# Reading a minibinder interface with FliJ

The target is the flagellar protein FliJ from Gammaproteobacteria: MTRKRSDRLAVVVRLAQLKEQRERVNFSAAREAHAQQRKLCTQLEQYLDEYQLLNAAGQTTVATLSALRNGSQFVAQLSASIEQQQQQAALSLARMQEARKAWEIEMAKLDSLSSLLERSRNEENRELEHKADREAVDIWQAASTGAALRRARRG

The starting design is a 64-residue minibinder: SKEKKEELKNILEILERAGRLFRKIFGNADKIISDPEIRKELKKYLKEIQEDNKKAIEEVKKEL

Folding the sequences together gives this model.
Amino acid sequence: MTRKRSDRLAVVVRLAQLKEQRERVNFSAAREAHAQQRKLCTQLEQYLDEYQLLNAAGQTTVATLSALRNGSQFVAQLSASIEQQQQQAALSLARMQEARKAWEIEMAKLDSLSSLLERSRNEENRELEHKADREAVDIWQAASTGAALRRARRG
Amino acid sequence: SKEKKEELKNILEILERAGRLFRKIFGNADKIISDPEIRKELKKYLKEIQEDNKKAIEEVKKEL
Repeated sequence: MTRKRSDRLAVVVRLAQLKEQRERVNFSAAREAHAQQRKLCTQLEQYLDEYQLLNAAGQTTVATLSALRNGSQFVAQLSASIEQQQQQAALSLARMQEARKAWEIEMAKLDSLSSLLERSRNEENRELEHKADREAVDIWQAASTGAALRRARRG
Repeated sequence: SKEKKEELKNILEILERAGRLFRKIFGNADKIISDPEIRKELKKYLKEIQEDNKKAIEEVKKEL
């Protein structure tokens, strides 16, 4: 009819474990997504840096890259791409931080429930030990009484 | 002159390196740039600057 409290708590702890694991995976995925966005930002910035180094080197040899008709428009568009990518990285950072907070909440819930389960099991084990100790004493007392009764009948 | 040819060789090297950079960016644009309008405009200007770069390389090679 009624399950032990620790048996009911064990089910709740197991569900909390599964939820903590889910949120941990969600945070890990969001962290990897943010790292990828940061890598893309770095790659675009390196492209712009590489172009500008070549452009500076060409200025000492007269008008090499600055003579290309669309250089300023290319730089403007690459800079726009960097800005857009920085916005995406900022959004992914916010998503990662939200996922971390959700995971930390579930970790704290799991820790609390795990402690409660441990305490419930310890109480139940102490009750079983007390019951077993009482039964052993009762058996010992009955045996001692029976032996005394046998000695009195003989003697 | 020797000085002129050395300067043209330096210019050619810079233009060829720039060409490799433009092709690298063009080849990676779909993977790197998620906004389709920004991607489209960058690819447009990459095609135009690649053509200008190709013409500049050919002009420098004719003078060598």

The binder's two helices and connecting loop lie against a largely helical stretch of FliJ, roughly L40 to Q85. Every structure and binding outcome here comes from computation, not experiment.

Each variant is built on and compared with the incumbent, the best design so far. Substituted residues are the binder's, and the residues they touch are the target's.

## Variant 1

Q: I32 rests against Q43, L44 and Y47, and L42 against F74, Q77 and L78. After I32→K + L42→F, how well does this binder bind?

A: Far less well, the prediction says, and no reliable pose emerges. Burying a charge or crowding in a ring could each disrupt these hydrophobic patches.

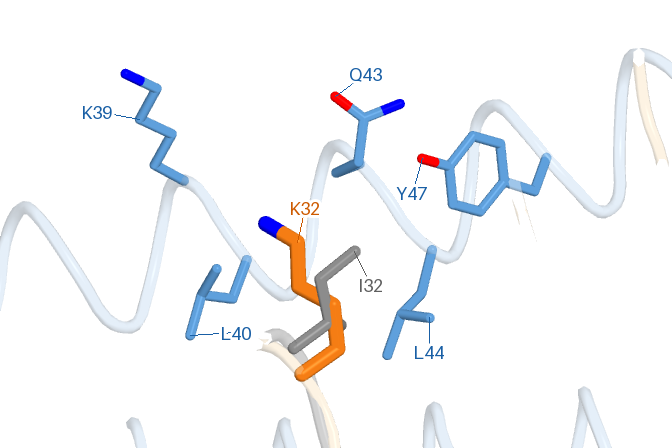
I32→K laid onto the earlier pose near L44 and Y47, with the old side chain gray, the new one orange and target residues blue. In every panel, a dashed line is a polar contact in that particular model; the text counts only contacts that most of the models share.

## Variant 2

Q: D35 touches Q84, and E41 touches Q77. Could you say whether D35→E + E41→H favors binding?

A: It is predicted to be neutral. E35 only grazes Q84, while H41 keeps Q77, suggesting this contact needs no negative charge.

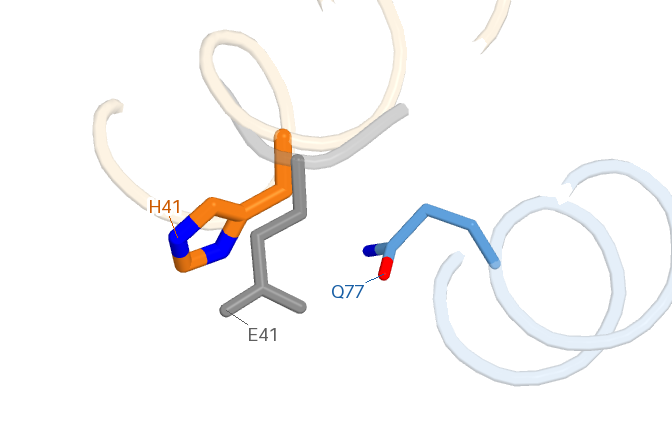
E41→H beside Q77.

## Variant 3

Q: E48 meets N70, and N53 brushes L68. What's the binding outcome of E48→L + N53→F?

A: A predicted reduction. L48 hardly reaches N70, and F53 settles against A67. The looser contact or the added bulk may be responsible.

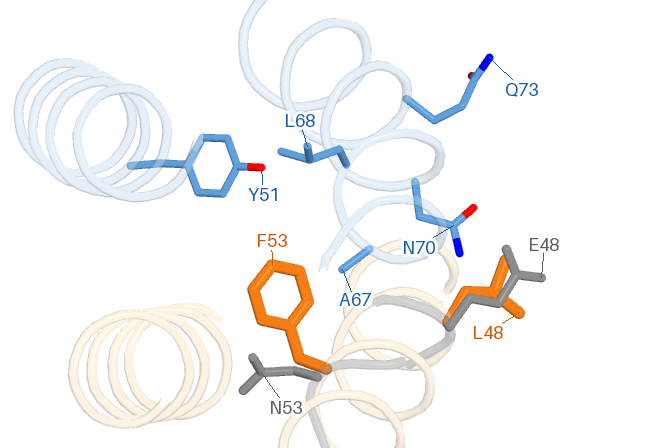
E48→L + N53→F near A67, L68 and N70.

## Variant 4

Q: I11 lies against T61, and E48 against N70. Is this binder improved by I11→Q + E48→I?

A: It appears so in the model, making this the incumbent. Q11 skims T64, I48 holds N70, and binder I32 gains L40, though binder I49 loses N70. Isoleucine may fit against N70 better than glutamate, but neither substitution is tested alone.

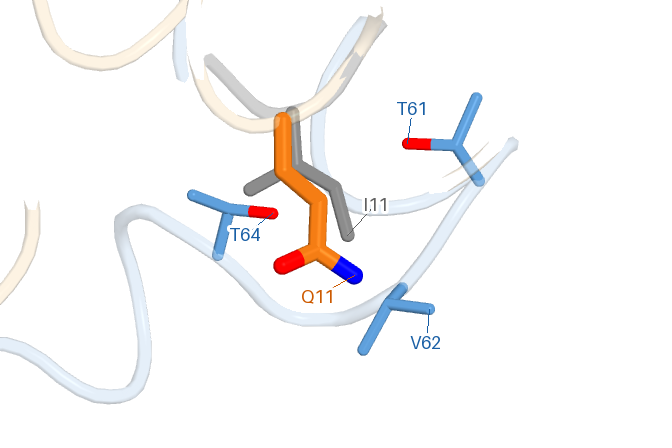
I11→Q near T61 and T64.

## Variant 5

Q: K9 has no steady partner, while I32 contacts L40, Q43, L44 and Y47. Should I prioritize K9→L + I32→L?

A: No particular reason; predicted binding is unchanged. L9 stays unengaged, and L32, equally large and hydrophobic, keeps the same neighbors.

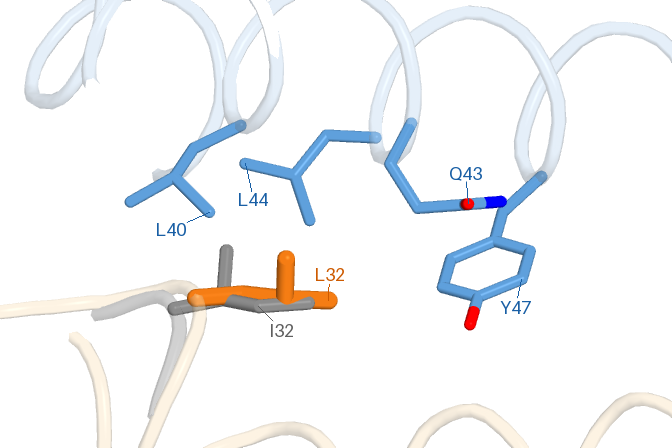
I32→L among L40, Q43, L44 and Y47.

## Variant 6

Q: I14 touches A57 and L65, and E41 touches Q77. After I14→R + E41→K, how well does this binder bind?

A: Probably about as well, by prediction. R14 lies along A57 and G58 and hydrogen-bonds to the A57 backbone, perhaps offsetting the loss of L65. K41 keeps Q77 despite the reversed charge.

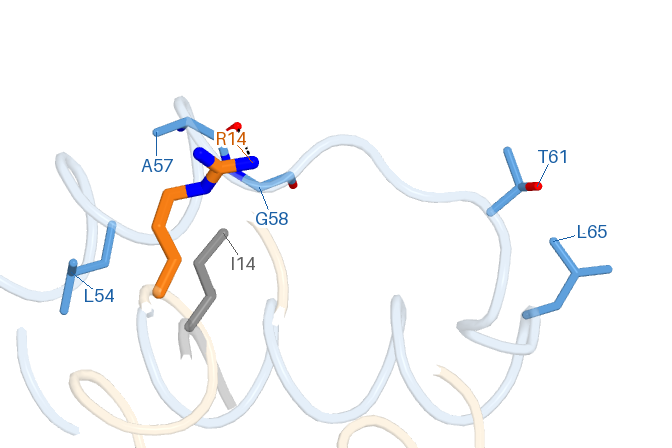
I14→R near A57, G58 and L65.

## Variant 7

Q: I14 meets A57 and L65, while Y45 leans on Q73 and Q77. Would I14→L + Y45→R be favorable?

A: Neither favorable nor harmful, as modelled. L14 retains only A57. R45 keeps both glutamines and hydrogen-bonds to Q73, so a ring seems optional against this polar surface.

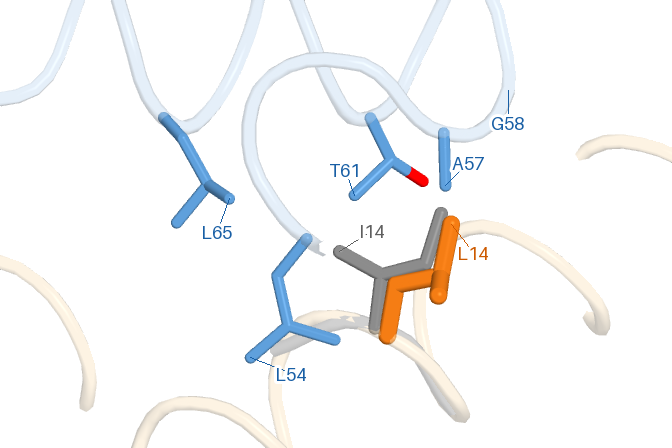
I14→L near A57 and L65.

## Variant 8

Q: I14 contacts A57 and L65, and I49 contacts L68 and F74. What's the binding outcome of I14→D + I49→L?

A: No meaningful predicted change, although the pose shifts. D14 moves to Q59, and L49 keeps only F74. Binder L15 and A18 reach T60, possibly compensating as binder F22 loses F74.

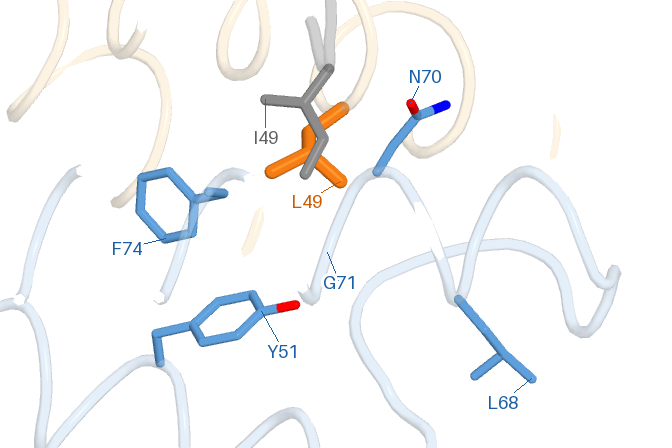
I49→L near L68 and F74.

## Variant 9

Q: N10 makes no lasting contact, while I38 rests on S81 and Q84. Is this binder improved by N10→E + I38→N?

A: It appears not; computed binding holds level. E10 remains free, and N38 hydrogen-bonds to Q84, plausibly a fair exchange for packing against polar residues.

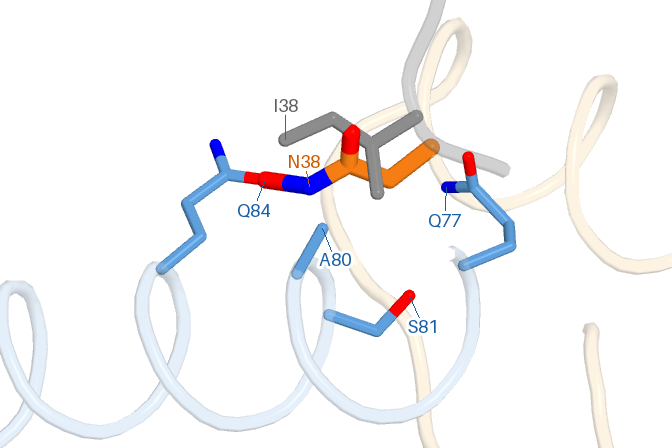
I38→N near S81 and Q84.

## Variant 10

Q: I32 touches L40, Q43, L44 and Y47, and E41 touches Q77. Should I prioritize I32→M + E41→N?

A: There is little reason to, as expected binding stays similar. N41 keeps Q77. M32 holds just L44 and Y47, perhaps the part of this patch that matters most.

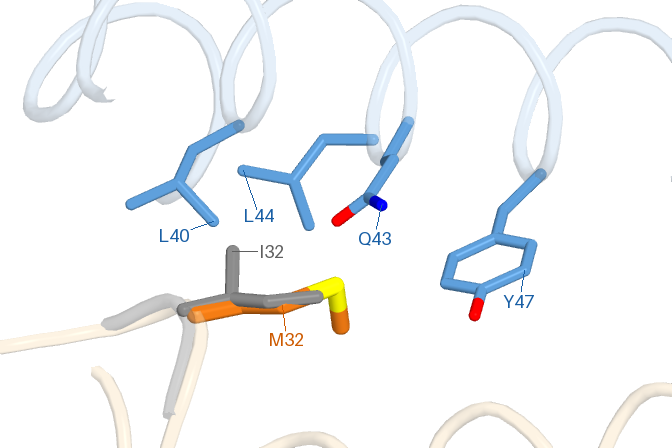
I32→M near L44 and Y47.

## Variant 11

Q: I25 nestles against Y47 and F74, and E41 against Q77. After I25→F + E41→K, how well does this binder bind?

A: Far less well, according to the model. K41 keeps Q77 and was tolerated in variant 6, so suspicion falls on F25. It reaches L44 and L78 as well as Y47 and F74, but may overfill the space. Touching more need not mean fitting better.

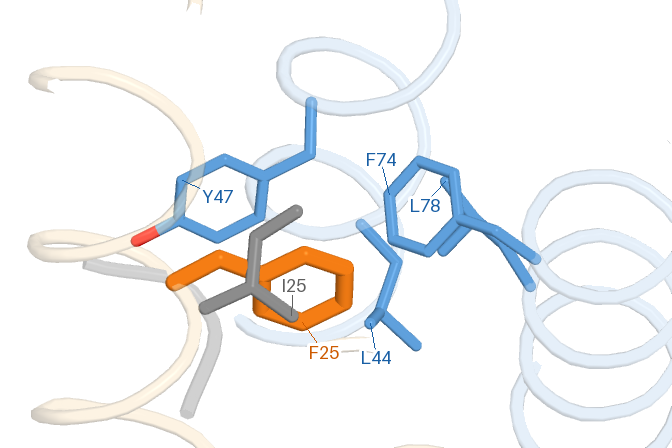
I25→F among L44, Y47, F74 and L78.

## Variant 12

Q: A18 touches L65, and Y45 touches Q73 and Q77. Could you say whether A18→K + Y45→Q is favorable?

A: Yes, it is predicted to be favorable, and it becomes the incumbent. K18 stretches along L54 and N55, hydrogen-bonding to N55, while Q45 meets F74 and Q77. Lysine's greasy stem and polar tip seem suited to that mixed surface, though Q45 may contribute too. The gain comes despite binder K24 losing its salt bridge to E50.

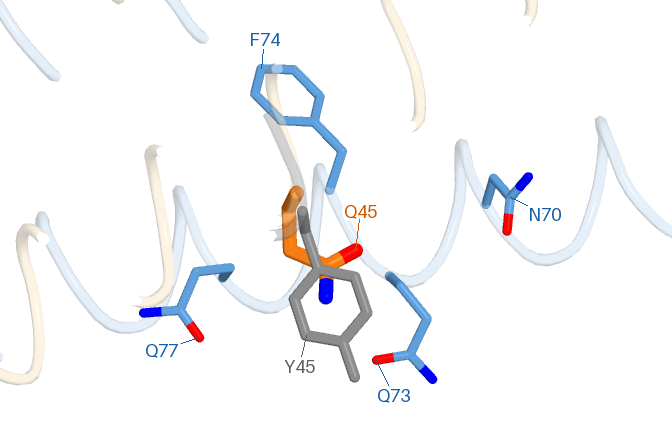
Y45→Q near Q73, F74 and Q77.

## Variant 13

Q: I33 brushes S81, and L46 sits against F74. What's the binding outcome of I33→H + L46→F?

A: A reduction in modelled binding. H33 merely skims Q85, F46 scarcely reaches F74, and binder I32 loses L40, Q43 and Y47. Either ring might unsettle the packing.

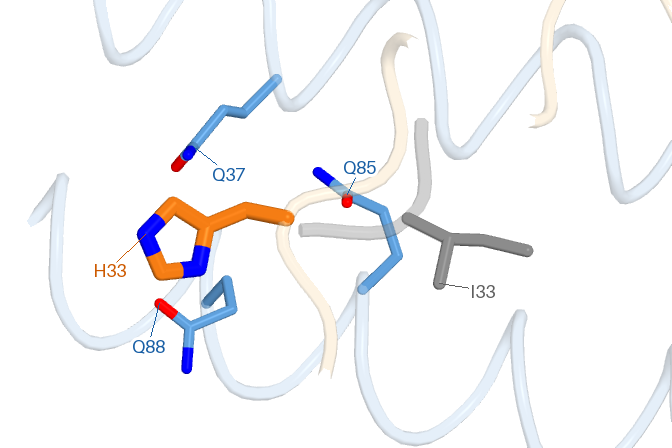
I33→H near Q85, with the old binder laid onto the new pose.

## Variant 14

Q: I33 grazes S81, and E58 has no steady partner. Is this binder improved by I33→V + E58→A?

A: It appears not; the prediction is essentially unchanged. V33 lightly touches L44, S81 and Q84, and A58 stays unengaged. Binder S34 gains a hydrogen bond to Q84, without evident benefit.

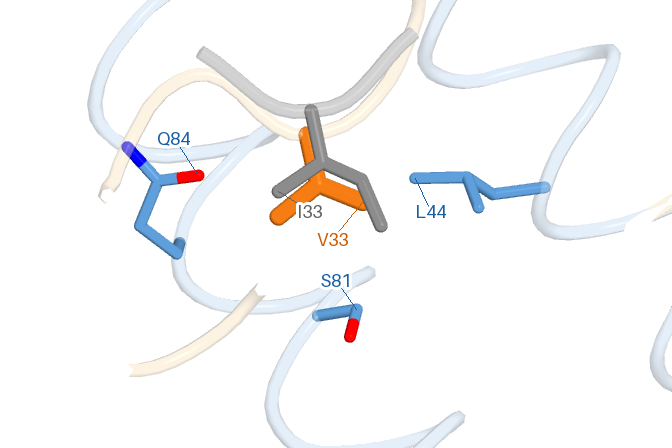
I33→V near L44, S81 and Q84.

## Variant 15

Q: N10 lacks a regular partner, and I32 meets L40, Q43, L44 and Y47. Should I prioritize N10→H + I32→L?

A: Not especially; computed binding is much the same. L32 preserves those contacts. H10 hydrogen-bonds to the A57 backbone, but such an edge bond may be worth little.

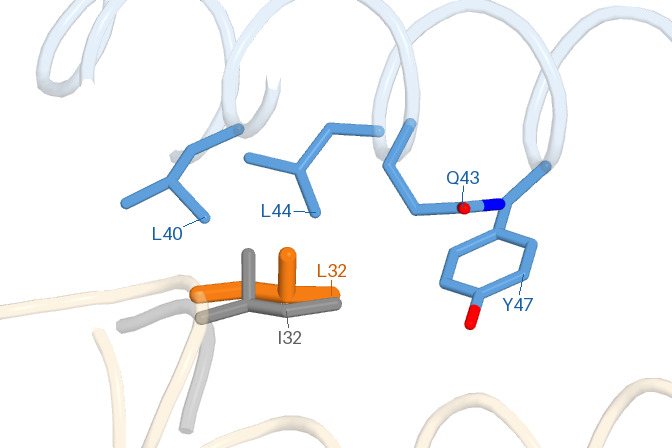
I32→L beside L40, L44 and Y47.

## Variant 16

Q: K31 skims L40, while I32 contacts L40, Q43, L44 and Y47. After K31→E + I32→L, how well does this binder bind?

A: About as well as before, the model suggests. Both positions keep their neighbors, and position 31 is probably too peripheral for its charge to matter.

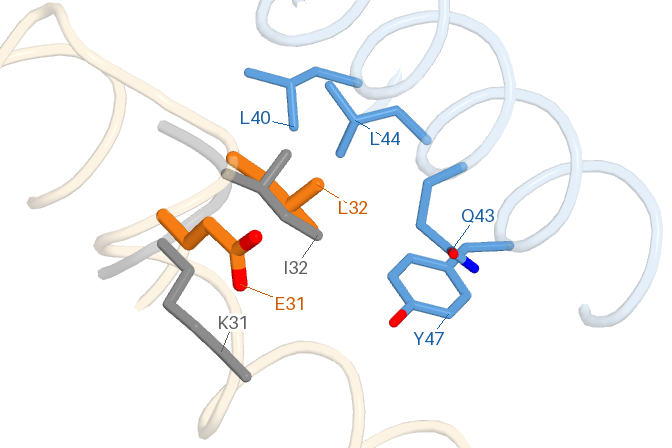
K31→E + I32→L near L40, Q43, L44 and Y47.

## Variant 17

Q: K24 lies on Y47, while D52 touches A67 and hydrogen-bonds to N70. Would K24→F + D52→N favor binding?

A: No, it is predicted to be unfavorable. N52 contacts S66 and gives up the N70 bond. F24 stays on Y47, but binder L21 loses its packing there and binder N28 its hydrogen bond. Either disturbance could explain the decline.

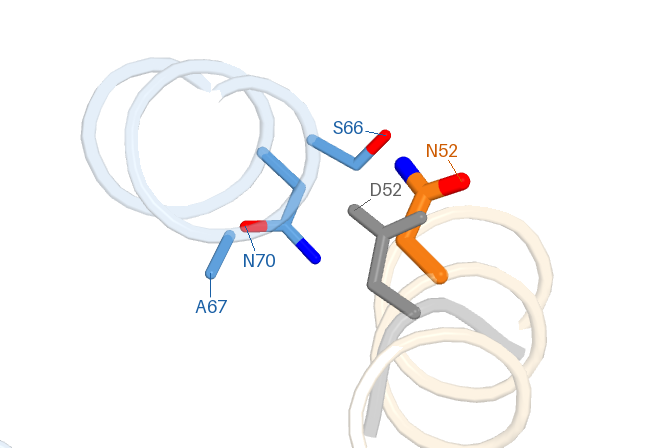
D52→N near S66, A67 and N70.

## Variant 18

Q: I32 touches L40, Q43, L44 and Y47, and I33 brushes S81. What's the binding outcome of I32→L + I33→V?

A: No meaningful predicted shift. L32 keeps its neighbors, V33 meets L44, and both the L32 backbone and binder S34 hydrogen-bond to Q85. The contacts don't explain why these additions bring no gain.

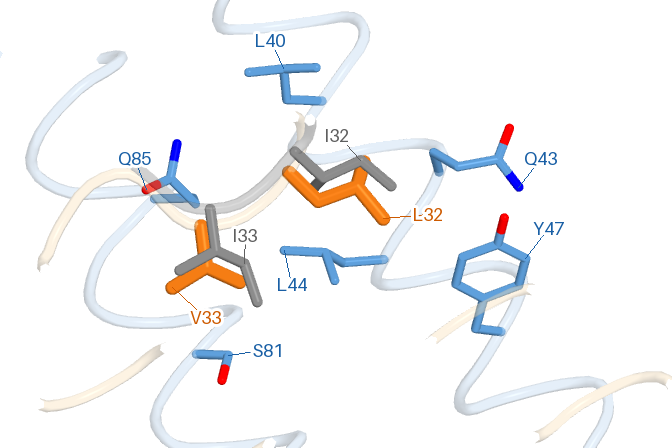
I32→L + I33→V near L44, S81 and Q85.

## What FliJ wants from a binder

The best design is variant 12, carrying I11→Q + E48→I + A18→K + Y45→Q. It is predicted to bind better than the start, with a confidently modelled interface: SKEKKEELKNQLEILERKGRLFRKIFGNADKIISDPEIRKELKKQLKIIQEDNKKAIEEVKKEL

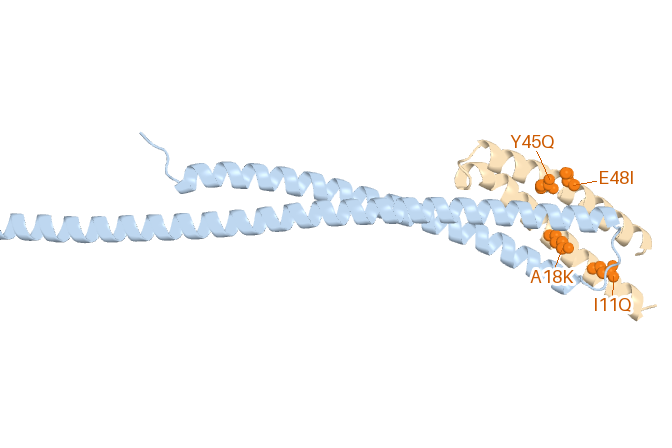
The final complex, with the target pale blue, the binder pale orange and side chains differing from the start as orange spheres.

The predictions favor hydrophobic cover for target L44, Y47, Y51, F74 and L78, supplied by binder L21, F22, I25, I32, L42, L46 and I49. Where substitutions are tried in this core, medium-sized aliphatic side chains fare best: position 32 accepts leucine or methionine, and position 49 leucine.

Around that core, they favor binder K18 at target N55, Q45 beside F74 and Q77, and I48 against N70, although each arrives with a second substitution. They also support keeping the hydrogen bonds from binder N28 to Y47 and from binder D52 to N70. Binder positions 10, 14 and 41 tolerate varied chemistry, and extra peripheral hydrogen bonds often bring no gain.

The predictions argue most clearly against phenylalanine at binder position 25. Lysine at 32, histidine at 33, leucine at 48, asparagine at 52 and phenylalanine at 24, 42, 46 or 53 also warrant caution, though their paired substitutions leave individual blame unresolved.